Variants of a minibinder against a DUF86 domain-containing protein

Target, DUF86 domain-containing protein: MSPRERQRLQDILVAIAVIRSHLERGDLNDGLVVDAVRVRLIEIGQAVKALPQELLAQEPALPWAQIAGMRDRLAHRYFDASHAILAATVNEDLPILEAAVGRLERIVADAAVWPRP

Starting minibinder: SDEEKERIRRILLEVLQENLDRSWTVDELAKEILRRMGIDPEENYKPVAKARWEIVALRISKLPEGYEPVKEGGEQRLRRRAQ

All structures and binding outcomes described here were predicted by computation, and none was measured experimentally.

(1) The first design changed the starting sequence by Pro69Leu, in the binder's first strand, where the proline lay against target His83. The predicted effect on binding was negative. No reliable binding pose emerged, so the cause remained unclear. The starting sequence remained the parent sequence, the best so far and the basis for the next change.

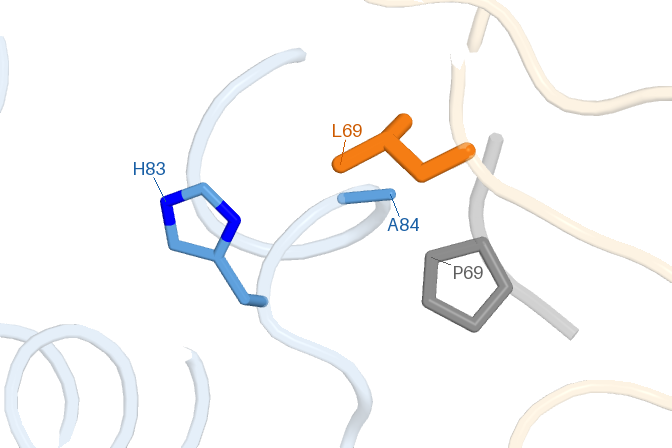
Pro69Leu with target His83 and Ala84, showing the old side chain in gray, the new one in orange and target residues in blue. Throughout, dashed lines are the polar contacts of just the one model drawn; the description keeps to bonds found in a majority of the models.

(2) Arg52Tyr and Trp53Leu were made together in binder helix 3. Arg52 had formed a salt bridge with target Asp93 and touched Glu92, while Trp53 had contacted target Gln66, Ile67, Met70 and Thr89 and hydrogen-bonded to Asp93. The pair was predicted to diminish binding and was dropped. The complex could not be modelled with confidence, and the lost charge, the lost aromatic surface or both may have been responsible.

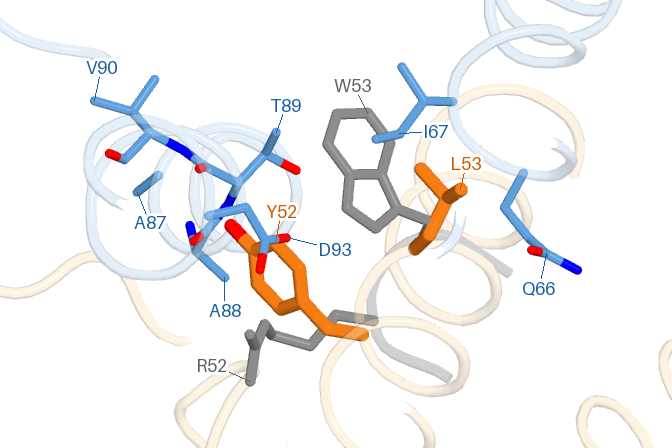
Arg52Tyr and Trp53Leu laid onto the parent pose, with target residues including Gln66, Ile67, Thr89 and Asp93.

(3) Tyr45Met replaced a helix 3 tyrosine that hydrogen-bonded to target Asp93 and rested against Ile96. This change was expected to reduce affinity and was not kept. The new contacts were uncertain, but methionine lacks both the ring and the hydroxyl, and probably could not serve the nonpolar and acidic neighbours at once.

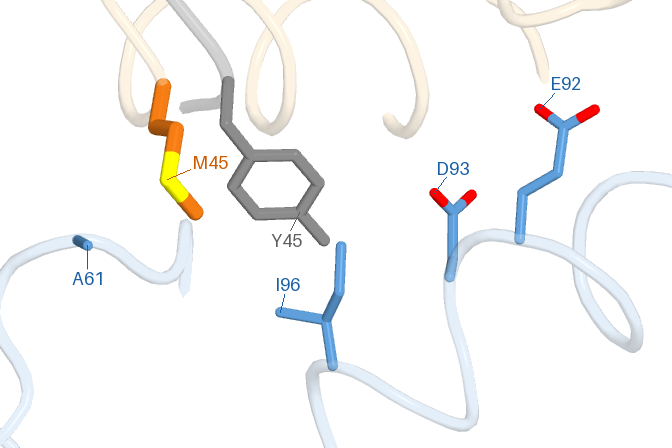
Tyr45Met with target Ala61, Glu92, Asp93 and Ile96.

(4) Trp53Val removed the indole that reached from target Gln66, Ile67 and Met70 to Thr89 and Asp93. It was predicted to be deleterious, and the parent sequence stood. No dependable pose was found. A small, branched valine presumably could not cover the same surface, and it is also less suited to a helix.

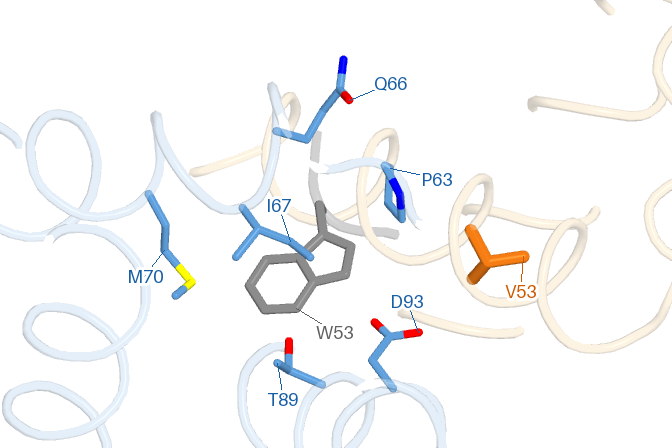
Trp53Val laid onto the parent pose, with target Pro63, Gln66, Ile67, Met70, Thr89 and Asp93.

(5) Asp27Ser altered a position in binder helix 2 where aspartate pressed against the similarly charged target Glu92. The change was predicted to boost binding and entered the parent sequence. Ser27 hydrogen-bonded to Glu92, and binder Arg52 exchanged its packing against that glutamate for a salt bridge. Relief of charge repulsion probably outweighed the loss of binder Val26's contact with target Ala88 and of binder Trp53's hydrogen bond to target Asp93.

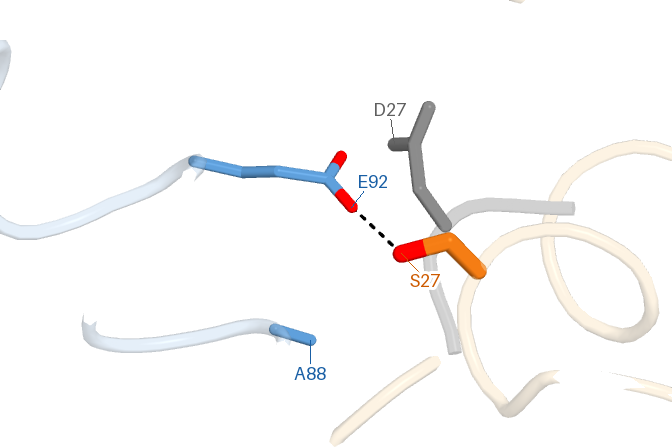
Asp27Ser with target Ala88 and Glu92.

(6) Arg52Gln and Arg59Glu were combined in helix 3. Arg52 had touched target Ile85 and paired with Glu92 and Asp93, whereas Arg59 had only grazed target Tyr78 and Phe79. The predicted effect was strongly negative, and neither change was retained. The design had no well-defined pose. Loss of the Arg52 salt bridges was a plausible cause, although the two changes were not separated.

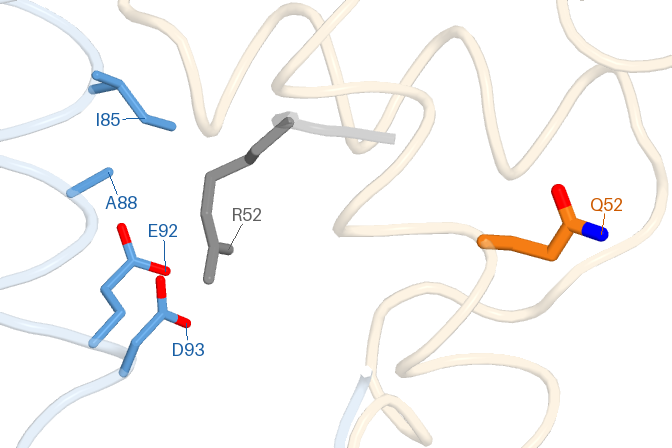
Arg52Gln laid onto the parent pose, with target Ile85, Ala88, Glu92 and Asp93.

(7) Ala57Asp and Arg59Leu changed two helix 3 residues with marginal contacts, Ala57 to target Arg73 and Arg59 to target Tyr78 and Phe79. Together they were expected to enhance affinity, and both were carried forward. Asp57 lay against Arg73 and formed a salt bridge with it, while Leu59 had no persistent target contact. Binder Arg52 also gained contact with target Ala88, and the backbone of binder Gly74 hydrogen-bonded to target Asn29. The new charge pair may have helped, but neither change could be credited alone.

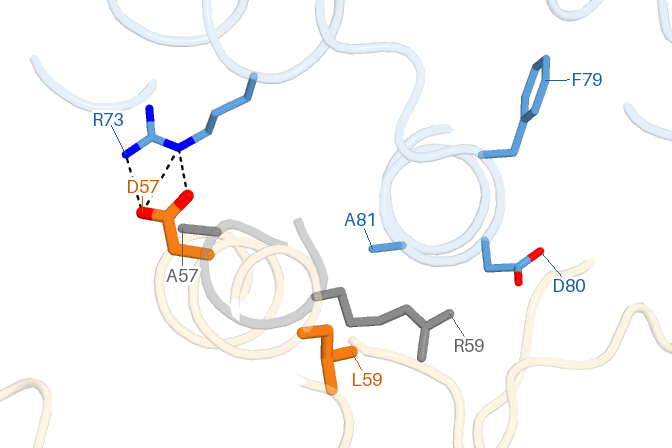
Ala57Asp and Arg59Leu with target Arg73, Phe79, Asp80 and Ala81.

(8) Val26Ile enlarged a helix 2 side chain that touched target Ala84. The change was predicted to be neutral, so the parent sequence kept valine. Isoleucine reached the same alanine and nothing more, suggesting that its extra carbon added little useful packing.

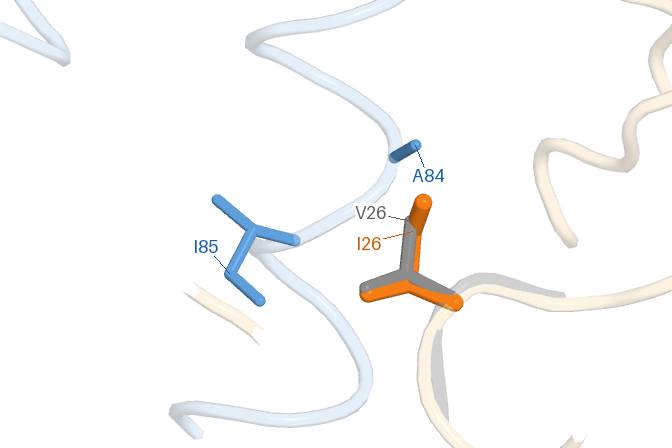
Val26Ile with target Ala84 and Ile85.

(9) Arg52Tyr, now alone, replaced the arginine that lay along target Ile85 and Ala88 and formed salt bridges with Glu92 and Asp93. It was predicted to diminish binding greatly and was discarded. The binder adopted a different pose, in which Tyr52 touched target Asp80, Ala81 and Ile85 and hydrogen-bonded to the Asp80 side chain and the backbone of Asp80 and Ala81. These contacts apparently did not compensate for the lost pairing with the acidic patch.

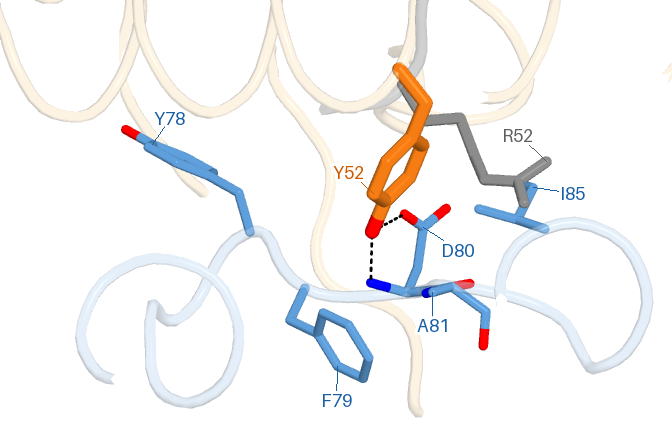
Arg52Tyr with the parent binder laid onto the new pose, beside target Tyr78, Phe79, Asp80, Ala81 and Ile85.

(10) Tyr45Arg put a positive charge in place of the tyrosine that contacted target Asp93 and Ile96 and hydrogen-bonded to the former. A large reduction in affinity was expected, and tyrosine was retained. No trustworthy pose was obtained. Although arginine can pair with aspartate, the site seemed to depend on the tyrosine's rigid ring and the hydroxyl it positioned.

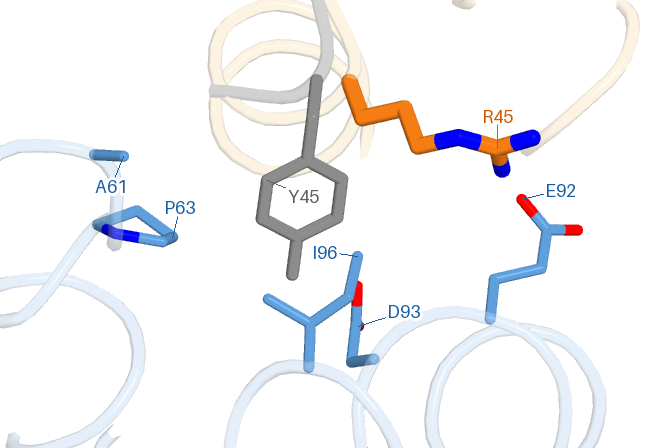
Tyr45Arg laid onto the parent pose, with target Ala61, Pro63, Glu92, Asp93 and Ile96.

(11) Asp57Glu lengthened the acidic side chain that both packed against target Arg73 and formed a salt bridge with it. The predicted effect was negative, leaving the parent sequence unchanged. Glu57 kept the salt bridge but lost the packing, which suggested that the shorter, less flexible aspartate fitted the arginine more closely.

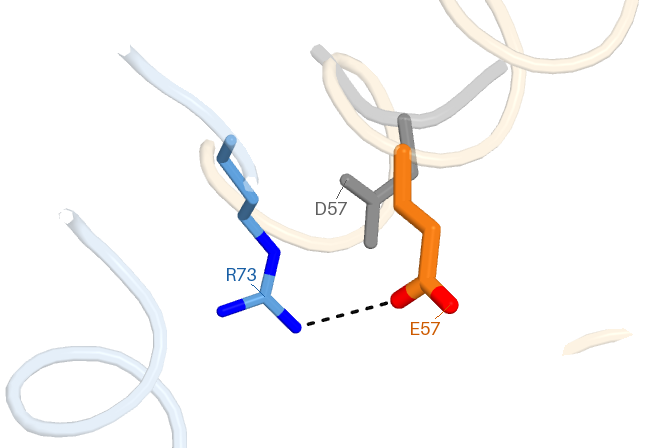
Asp57Glu with target Arg73.

(12) Arg52Met substituted a long, uncharged side chain for the arginine contacting target Ile85, Ala88, Glu92 and Asp93. This design was predicted to be strongly deleterious and was set aside. Its placement on the target was uncertain. Methionine can mimic arginine's nonpolar stem but cannot form salt bridges, so the result, like the earlier replacements here, pointed to a need for positive charge.

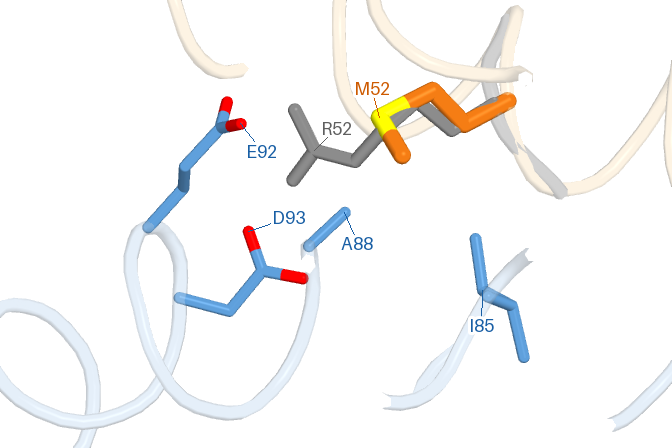
Arg52Met laid onto the parent pose, with target Ile85, Ala88, Glu92 and Asp93.

(13) Gln76Trp changed a residue in the binder's second strand that rested on target His83 and Ala84. It was predicted to be beneficial and joined the parent sequence. Trp76 touched the same residues, so no new partner explained the gain, although the broad indole may have covered them more fully.

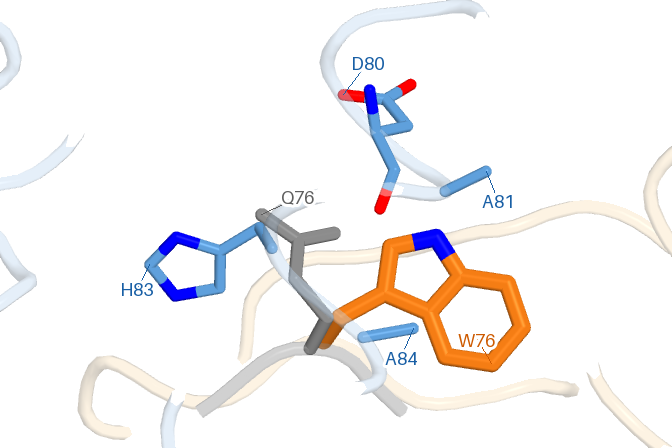
Gln76Trp with target Asp80, Ala81, His83 and Ala84.

(14) Pro69Leu was made again, in a parent sequence whose proline had no lasting contact with the target. This time it was predicted to boost binding, and it was kept. Leu69 settled against target Asp80 and Ala81. The contrast with design 1 suggested that the intervening changes, possibly including Trp76 on the other strand, had placed leucine where it could pack usefully.

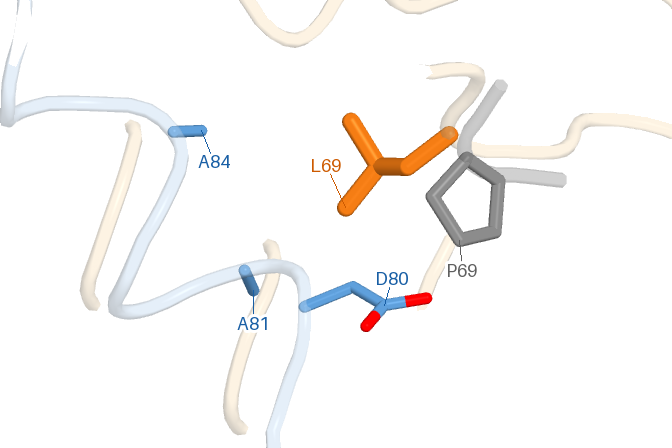
Pro69Leu with target Asp80, Ala81 and Ala84.

(15) Tyr45Ala shortened the side chain that hydrogen-bonded to target Asp93 and leaned on Ile96. The predicted effect was strongly negative, and the change was rejected. Ala45 made no consistent target contact, and binder Lys50, Trp53 and Asp57 lost their packing against target Gln66, Leu74 and Arg73, respectively. The tyrosine therefore appeared to help seat much of helix 3.

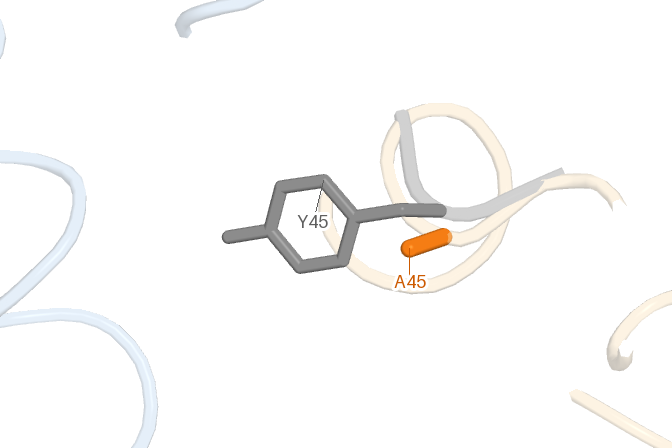
Tyr45Ala with the parent binder laid onto the new pose and no target residue near enough to be drawn.

(16) Val56Arg replaced a helix 3 valine that sat against target Ile85. It was expected to reduce affinity sharply and was not adopted. No reliable complex was predicted. A long, charged side chain was probably hard to accommodate at this compact nonpolar contact.

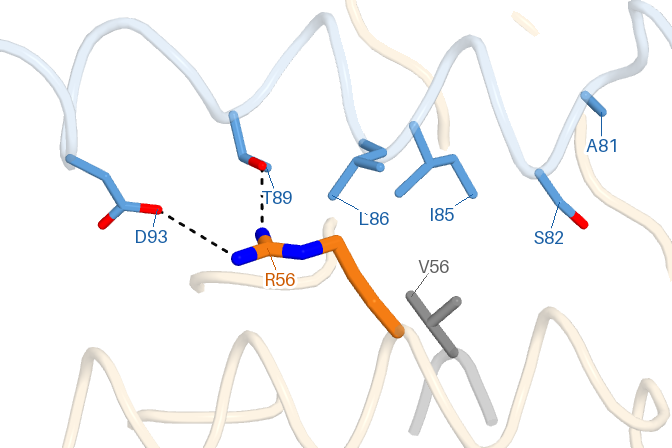
Val56Arg with target Ala81, Ser82, Ile85, Leu86, Thr89 and Asp93.

Design 14 was the best overall, carrying Asp27Ser, Ala57Asp, Arg59Leu, Pro69Leu and Gln76Trp. Together these changes were predicted to boost binding greatly over the starting sequence, and the interface was modelled with confidence.

Final sequence: SDEEKERIRRILLEVLQENLDRSWTVSELAKEILRRMGIDPEENYKPVAKARWEIVDLLISKLPEGYELVKEGGEWRLRRRAQ

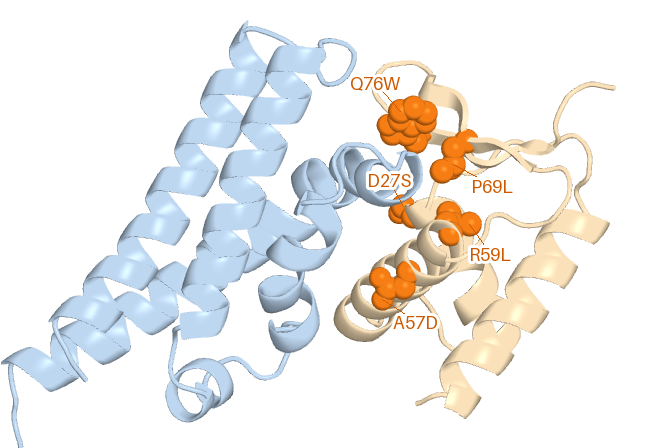
The final complex, with the target in pale blue, the binder in pale orange and side chains that differ from the start as orange spheres.

The predictions favored an interface carried by binder helix 3. Its preferred residues were tyrosine at 45 for target Asp93 and Ile96, arginine at 52 for target Glu92 and Asp93, and a compact nonpolar residue at 56 for target Ile85. Position 53 suited a large aromatic side chain, which in the final complex touched target Gln66, Met70, Arg73, Leu74 and Ile85. At position 57, aspartate suited target Arg73 better than glutamate did.

Around this helix, the predictions favored a small, neutral hydrogen-bond donor at binder position 27 beside target Glu92, and tryptophan at 76 over target Asp80, His83 and Ala84. Leucine at 69 helped only in the later parent sequence, and position 26 accepted valine or isoleucine. The predictions argued against placing an acid beside target Glu92, removing the charge of binder Arg52, replacing binder Tyr45, shrinking binder Trp53 or putting a bulky charged residue at binder position 56.